Scientist: A lone lysine sits between a glutamate and a run of hydrophobic residues on a helix of our target, a CsbD-like domain-containing protein from Herbaspirillum. The binder is an antibody Fv.

The target sequence is: MNRNMIAGQAQVVVGKVQEKLAVLIGHSELQRAAYRRQTQGRITHAVGEAQDLIRRSLRHRRAST

The starting design is: VH: QVQLVQSGAEVKKPGASVKVSCKASGYTYTDYLMNWVRQATGQGLEWMGWMLFDSGITGYAQKFQGRVTMTRNTSISTAYMELSSLRSEDTAVYYCARIDVIRIGGEYVIFEVWGQGTTVTVSS VL: QSVLTQPPSVSAAPGQKVTISCSGSSSIIGNYPVYWYQQLPGTAPKLLIYSNNKRQSGIPDRFSGSKSGTSATLGITGLQTGDEADYYCGTFDNSLTVELVFGGGTKLTVL

This is the structural model for those sequences.
């Protein structure tokens, strides 16, 4: 896993906990912030997945030449 | 319909550890909060901590910090609670409980399911 | 010693109304939503009321909740013998980390 995949996963996990707790304690602004954190984490993870796919494609192309 | 089925009763000596399991059955998602709550005979409820099942990240009640460990095995949908350095006052029924918040269609819903309880007896 | 105070017991006849109080500090019950749980004899607890006054799915409307200042109240009307149980209030304490805290419980006897 590359740096963006790890950071994105961590951000999603933290955001999930924060969202659930924010709803339980009735804190609507924290709830919205936690939702944004999860969304950003999913985006960061997706960037990491795309980077990993490109890296694998370059290795495959090099190995076949 | 989700059910939580806990492991059987335990008898332990002071100073030992106990590990209680809690298996989810039925259709379920994995990013839920699992809670552990205990109740001594004739006493009230005492919250011990939560675990986000998918990641294994935990938050423990301050009273149990350093003695409780919550883990899971995602491949068999099972959560675990281990309590170390047992004392007679740890004699209780231990419940797992999915006391969780999920978002359905932009609305938040509280989802609650409890296990049947596991009796742990610590005899001195 | 519970941070939430409930009467140890209450009783009423079938068909009557009862209230169960729950009080605590302003930094706990004053700041956070109150939850009410029913525990029938020999069973796990069941959520009745969340967010001070909202009934959980499947809970009849004869169960109600309210909160004012540092005090919360569970109301039960049309008492039935099947309502005989222990009742717990719960809320959150966020002084260090977010912790769920319960009241000491109230035994309801239906005579």
């Amino acid at each position: 896993m590359n740096r963006n995949m790890i950071a994105g996963q961590a951000q999603v996990v933290v955001g999930k906990v924060q969202e659930k707790l924010a709803v339980l304690i009735g804190h609507s602004e924290l709830q919205r912030a936690a939702y944004r954190r999860q969304t950003q984490g999913r985006i960061t993870h997706a960037v990491g997945e795309a980077q990993d796919l490109i890296r694998r494609s370059l290795r495959h192309r090099r190995a076949s030449t | 319909q989700v059910q939580l089925v806990q492991s059987g009763a335990e008898v332990k000596k002071p100073g030992a550890s106990v590990k209680v399991s809690c298996k989810a059955s039925g259709y379920t998602y994995t990013d839920y909060l699992m809670n552990w709550v205990r109740q001594a005979t004739g006493q009230g409820l005492e919250w011990m901590g939560w675990m986000l099942f998918d990641s294994g990240i935990t938050g423990y009640a301050q009273k149990f910090q350093g003695r409780v460990t919550m883990t899971r095995n995602t491949s068999i949908s099972t959560a675990y609670m281990e309590l170390s350095s047992l004392r007679s006052e740890d004699t209780a029924v231990y419940y797992c409980a999915r006391i969780d918040v999920i978002r359905i269609g932009g609305e938040y819903v509280i989802f609650e399911v409890w296990g049947q309880g596991t009796t742990v007896t610590v005899s001195s | 010693q519970s941070v939430l105070t409930q009467p140890p017991s209450v009783s009423a006849a079938p068909g009557q109304k009862v209230t169960i109080s729950c009080s605590g500090s302003s930094s706990i019950i004053g700041n956070y939503p109150v939850y009410w749980y029913q525990q029938l004899p020999g069973t796990a607890p069941k959520l009745l009321i969340y967010s001070n006054n909202k009934r959980q799915s499947g809970i009849p409307d004869r169960f109600s909740g309210s909160k004012s200042g540092t005090s919360a109240t569970l109301g039960i009307t049309g008492l039935q013998t099947g309502d005989e149980a222990d009742y717990y209030c719960g809320t959150f304490d966020n002084s260090l980390t977010v912790e769920l805290v319960f009241g000491g419980g109230t035994k309801l006897t239906v005579l």

How should I read the comparisons?

Colleague: Every structure and every effect comes from comparing computer-predicted interfaces, and none is measured. Each candidate is a mutation of the parent, meaning the best design so far. H: and L: mark the binder's heavy and light chains, and target residues have no prefix. Numbering runs sequentially along each chain, without an antibody scheme.

Scientist: What does F to I at position L:92, in CDR-L3, do?

Colleague: It is predicted to weaken binding, so the parent stays. An aromatic ring gives way to a smaller, branched side chain, but neither design is placed reliably on the target, so I cannot point to a lost contact.

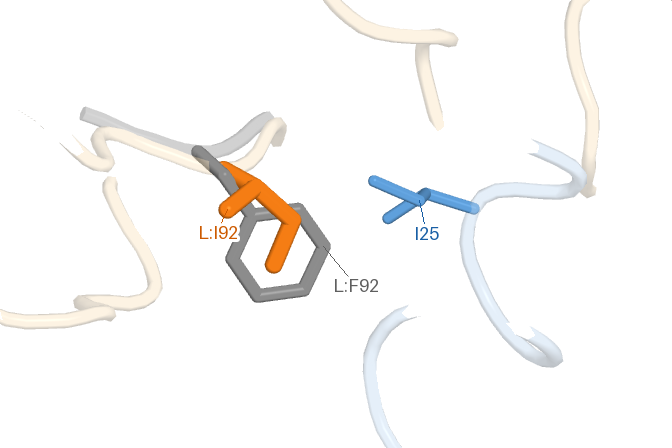
F to I at position L:92 near I25, with the old binder laid onto the new pose, the old side chain gray, the new one orange and target residues blue. Dashes in these pictures mark polar contacts in a single prediction; the text goes by what most predictions agree on, which may be fewer bonds.

Scientist: And Y to F at position L:32, in CDR-L1?

Colleague: That is predicted to be tolerated, with no gain to carry forward. The ring remains and only the hydroxyl goes, which suggests the hydroxyl matters little here, although the pose is still uncertain.

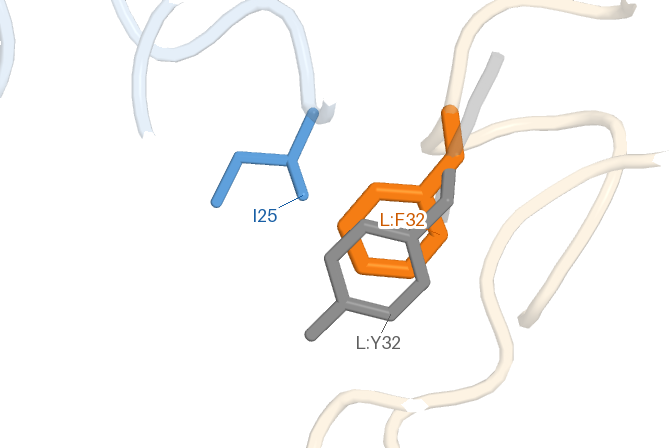
Y to F at position L:32, shown with target I25.

Scientist: In the same loop, what about Y to V at position L:35?

Colleague: Computed binding goes down, and the tyrosine stays. Valine is much shorter and branches close to the backbone. Without a dependable pose for either design, contacts cannot explain the drop.

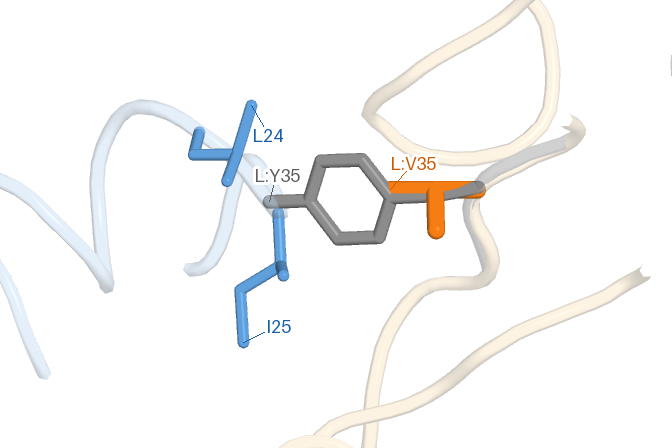
Y to V at position L:35 with target L24 and I25, the old binder laid onto the new pose.

Scientist: How does M to I at position H:34 fare?

Colleague: Predicted binding is about the same, so the parent is unchanged. This CDR-H1 mutation trades a flexible hydrophobic side chain for a branched one, and the binder's placement remains unresolved.

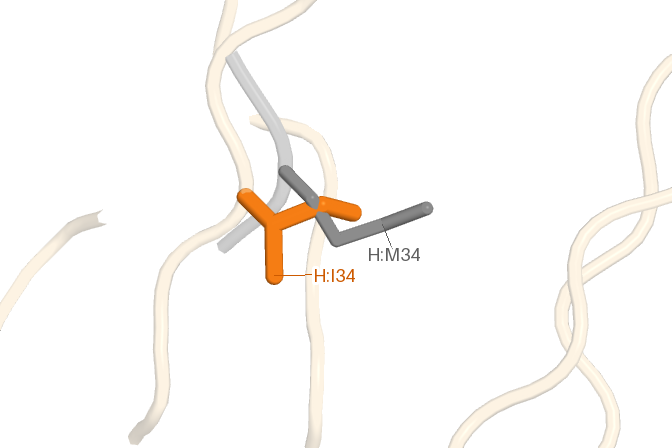
M to I at position H:34, with no target residue close enough to draw.

Scientist: What happens with R to M at position H:103, in CDR-H3?

Colleague: The mutation is predicted to be tolerated, but is not adopted. Methionine keeps much of arginine's length without its positive charge. Neither version settles into a clear pose.

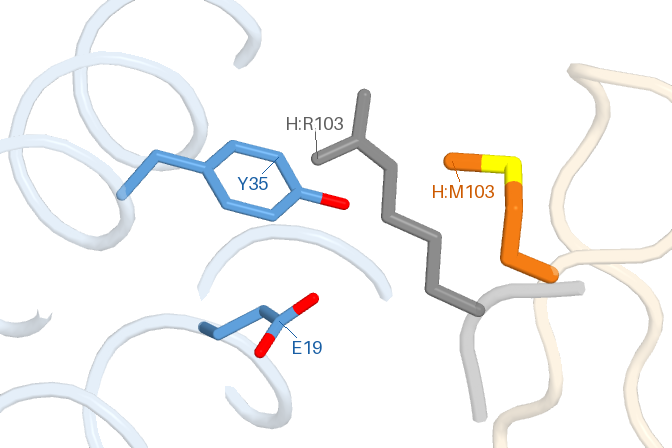
R to M at position H:103, shown with target E19 and Y35.

Scientist: And R to L at position H:103?

Colleague: Computed binding again holds level, and arginine stays. With two uncharged replacements behaving alike, I infer that the charge is not decisive in this parent, though there are no trustworthy contacts to check.

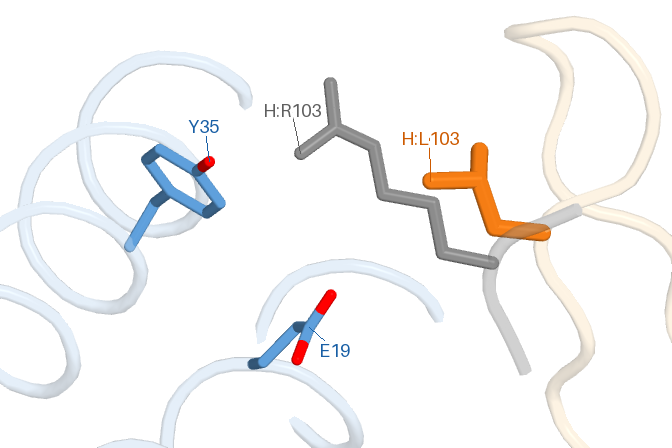
R to L at position H:103, shown with target E19 and Y35.

Scientist: What about F to Y at position L:92?

Colleague: It is predicted to be advantageous, and this candidate becomes the parent. There is now a credible pose, with L:Y92 resting against the target's L24 and I25. Tyrosine keeps a broad ring that suits those hydrophobic side chains and adds a polar tip. No hydrogen bond from that hydroxyl to the target appears, so the contacts do not show why it outdoes phenylalanine.

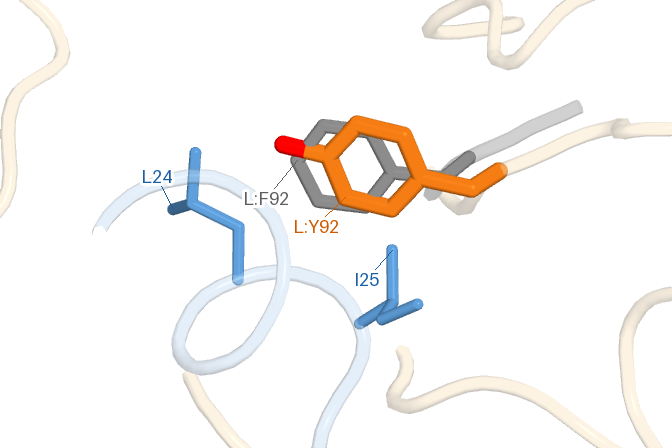
F to Y at position L:92, shown with target L24 and I25.

Scientist: What does L to Y at position H:52, in CDR-H2, do?

Colleague: This candidate is predicted to bind far better and becomes the parent, carrying both new tyrosines. The leucine touches V17 and K20, while tyrosine keeps both and reaches V13, a helical turn before V17. The larger ring probably covers this face of the helix better, including the hydrocarbon stem of K20. The gain comes even though H:D31 loses its contact with K16 and its backbone hydrogen bond to K20, and H:I57 leaves V13.

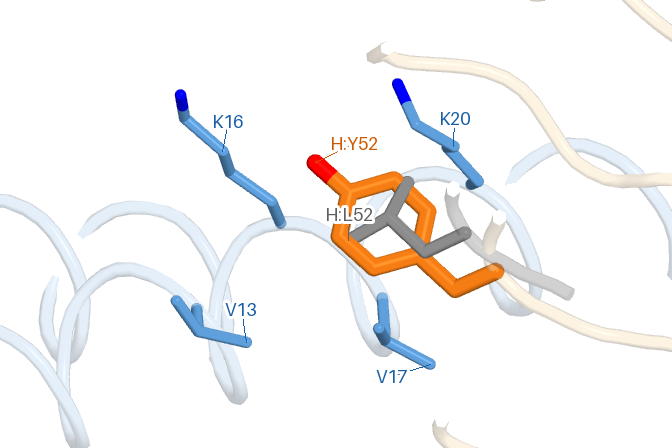
L to Y at position H:52, shown with target V13, K16, V17 and K20.

Scientist: How about V to L at position L:98, in CDR-L3?

Colleague: Computed binding hardly moves, so valine stays. Valine only grazes I25, whereas the longer leucine sits firmly against it. That closer fit apparently adds little.

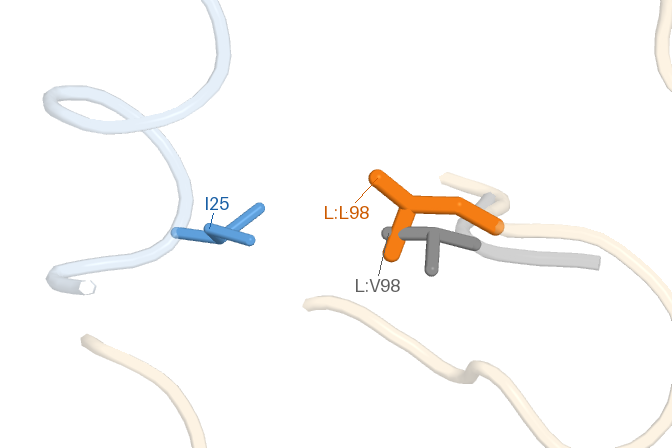
V to L at position L:98, shown with target I25.

Scientist: And V to W at position H:101, in CDR-H3?

Colleague: That is predicted to be damaging, and is dropped. Valine lies against K20 and V23, and tryptophan adds E19. Elsewhere, H:D31 regains its backbone hydrogen bond to K20, H:I57 meets V17 and L:N94 meets I25. However, H:Y108 loses its packing against E19, and L:Y92 loses I25. The bulky ring may displace its neighbours from contacts worth more than the new ones.

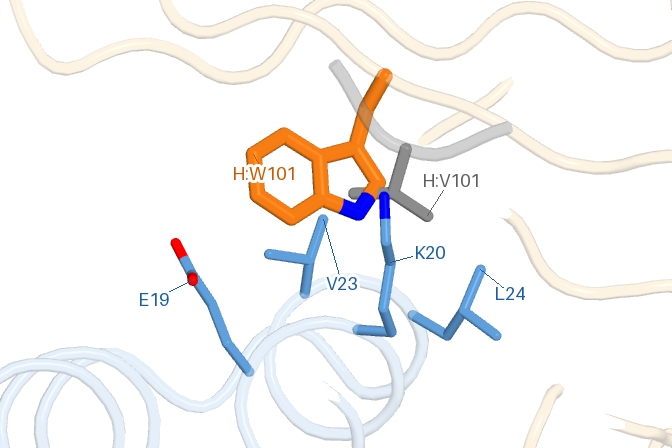
V to W at position H:101, shown with target E19, K20, V23 and L24.

Scientist: What comes of L to F at position H:33, in CDR-H1?

Colleague: The candidate is predicted to bind worse, so leucine remains. Leucine touches only K20, while phenylalanine also reaches V17, L21 and L24, and H:V101 gains a backbone hydrogen bond to K20. These added contacts do not explain the decline. Crowding in the middle of the site is one possibility.

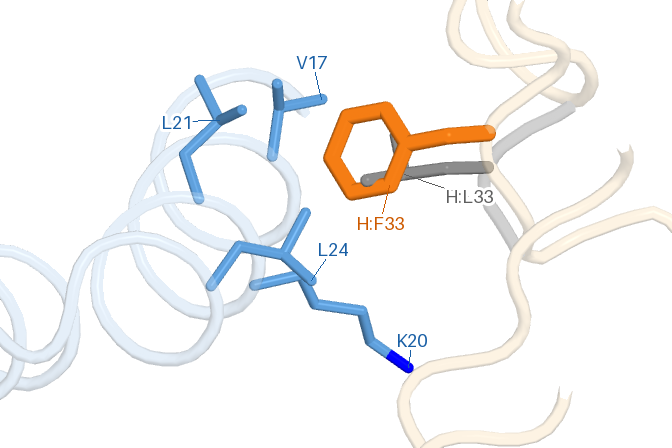
L to F at position H:33, shown with target V17, K20, L21 and L24.

Scientist: What about Y to L at position L:92?

Colleague: Computed binding goes down sharply, and the parent keeps tyrosine. Leucine holds on to I25 but loses L24. Meanwhile, K20 gains a salt bridge with H:D100 and backbone hydrogen bonds from H:D31 and H:V101. Those polar contacts seem unable to make up for a tyrosine seated against L24.

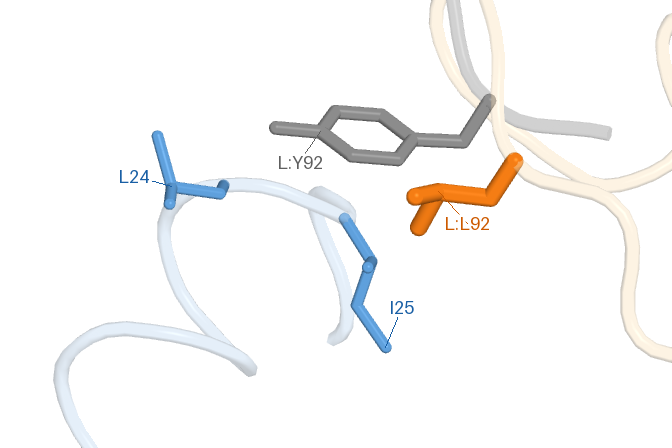
Y to L at position L:92, shown with target L24 and I25.

Scientist: How does P to A at position L:33, in CDR-L1, turn out?

Colleague: It is predicted to weaken binding and is not kept. Proline nestles against I25 and G26, where the target helix turns into a loop. Alanine replaces that packing with a hydrogen bond between its backbone and that of I25. L:N94 also gains contact with I25, and H:D31 a backbone hydrogen bond to K20. Proline's ring may fit the helix end better, or help hold the binder's loop in shape.

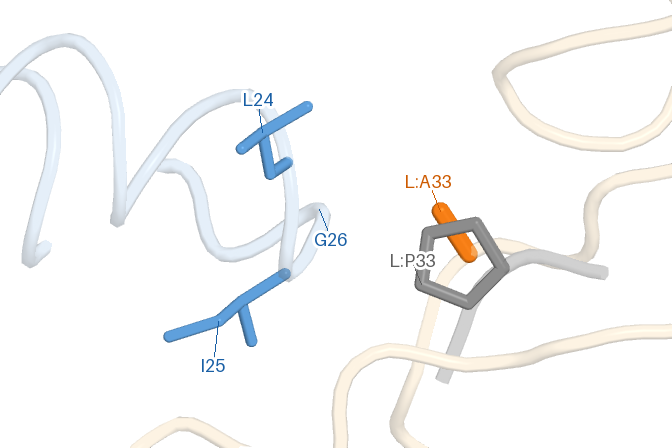
P to A at position L:33, shown with target L24, I25 and G26.

Scientist: And Y to I at position L:92?

Colleague: That candidate is predicted to bind far worse, so tyrosine stays. Where the parent contacts L24 and I25, the isoleucine version has no reliable pose at all. Leucine, isoleucine and phenylalanine each fall short of tyrosine, which suggests that both the ring and its hydroxyl matter.

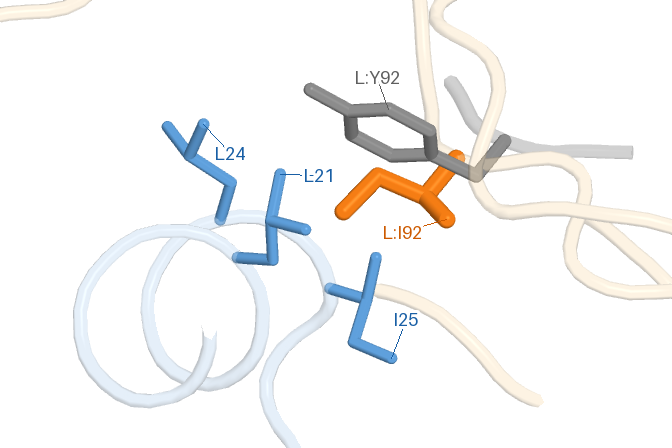
Y to I at position L:92 with target L21, L24 and I25, the variant laid onto the parent's pose.

Scientist: What does V to F at position L:98 do?

Colleague: It is predicted to be tolerated, without displacing the parent. Phenylalanine spreads across L21, L24 and I25, where valine just brushes I25. As with leucine, the position seems to have room for a larger hydrophobic side chain without rewarding it.

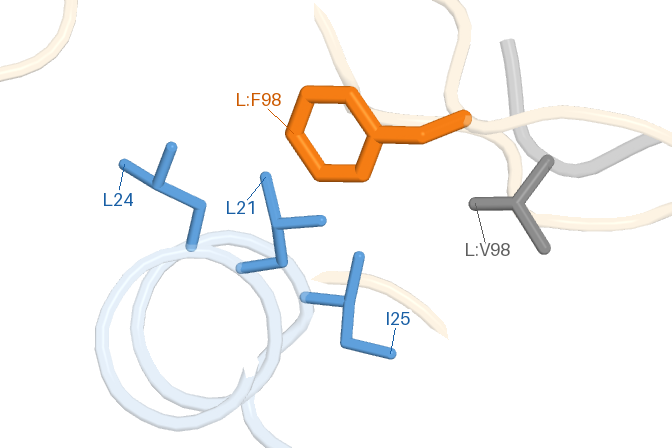
V to F at position L:98, shown with target L21, L24 and I25.

Scientist: How about D to V at position L:93, in CDR-L3?

Colleague: The mutation is predicted to strengthen binding, making this the new parent. Aspartate has no lasting target contact, and valine only skims I25. Around it, L:N94 now meets I25 and L:V98 meets L21, while L:Y92 gives up I25 but keeps L24. The benefit may be indirect, from resettling the loop or removing a charge beside a hydrophobic patch.

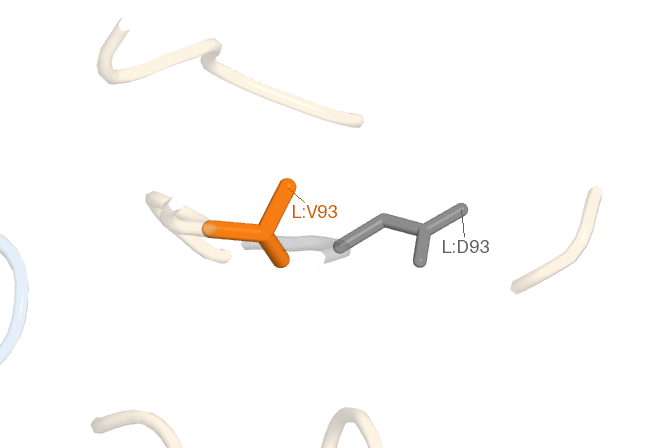
D to V at position L:93, with no target residue close enough to draw.

Scientist: And Y to N at position L:35?

Colleague: Computed binding is essentially unchanged, and the parent stands. Tyrosine hydrogen-bonds to the backbone of L24, while asparagine makes no persistent contact, so that bond looks dispensable here. Valine's predicted penalty at this position may reflect its branched, nonpolar shape, or simply the different parent.

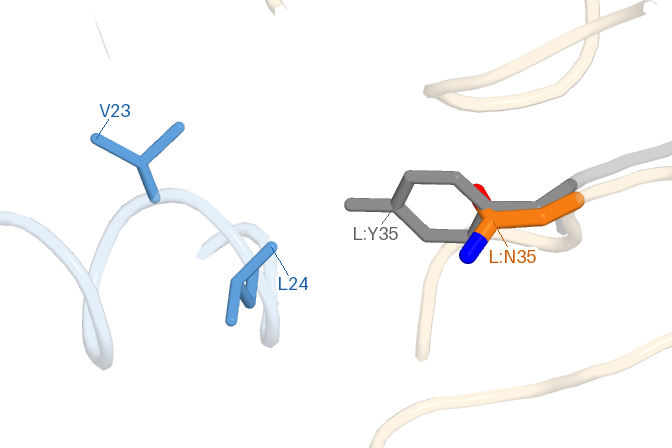
Y to N at position L:35, shown with target V23 and L24.

Scientist: Which design comes out best overall?

Colleague: The one combining F to Y at position L:92, L to Y at position H:52 and D to V at position L:93. It is predicted to bind far better than the start, with moderate confidence in the modelled interface.

Its sequence is: VH: QVQLVQSGAEVKKPGASVKVSCKASGYTYTDYLMNWVRQATGQGLEWMGWMYFDSGITGYAQKFQGRVTMTRNTSISTAYMELSSLRSEDTAVYYCARIDVIRIGGEYVIFEVWGQGTTVTVSS VL: QSVLTQPPSVSAAPGQKVTISCSGSSSIIGNYPVYWYQQLPGTAPKLLIYSNNKRQSGIPDRFSGSKSGTSATLGITGLQTGDEADYYCGTYVNSLTVELVFGGGTKLTVL

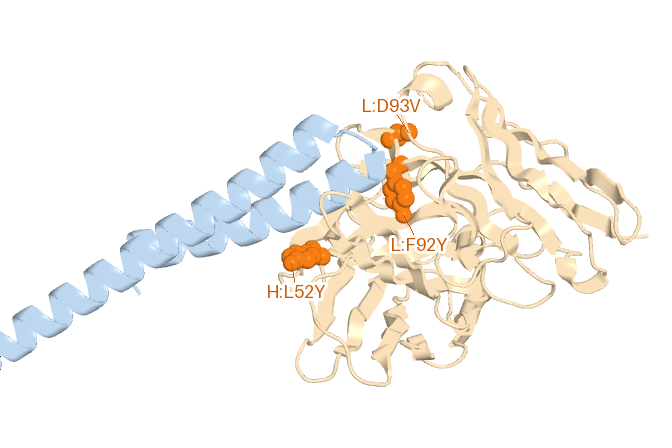
The whole final complex, with the target pale blue, the binder pale orange and the side chains that differ from the start as orange spheres.

Scientist: So what does this target want from a binder?

Colleague: The predictions favor covering the hydrophobic helix face from V13 to I25, with a tyrosine toward each end. H:Y52 lies over V13, K16, V17 and K20, and L:Y92 sits against L24. Between them, H:W50 covers V17 and L21, though no candidate tests it.

Around K20, they favor modest aliphatic side chains, H:L33 and H:V101, while H:D31 meets the lysine's charge in a salt bridge. Nearby, H:I110 touches V23, and H:Y108 hydrogen-bonds to E19 and lies against V23 and Q31. The roles of those last three binder residues rest on the modelled structure alone. At the helix end, the predictions prefer proline to alanine at L:33, and valine to aspartate at L:93.

The mutations to avoid are leucine or isoleucine at L:92, phenylalanine at H:33, tryptophan at H:101 and, at least in the starting design, valine at L:35. Positions L:32, L:98, H:34 and H:103 accept the replacements tried without predicted benefit. Extra contacts alone are a poor guide here: a larger ring raises computed binding at H:52, leaves it level at L:98 and lowers it at H:33 and H:101.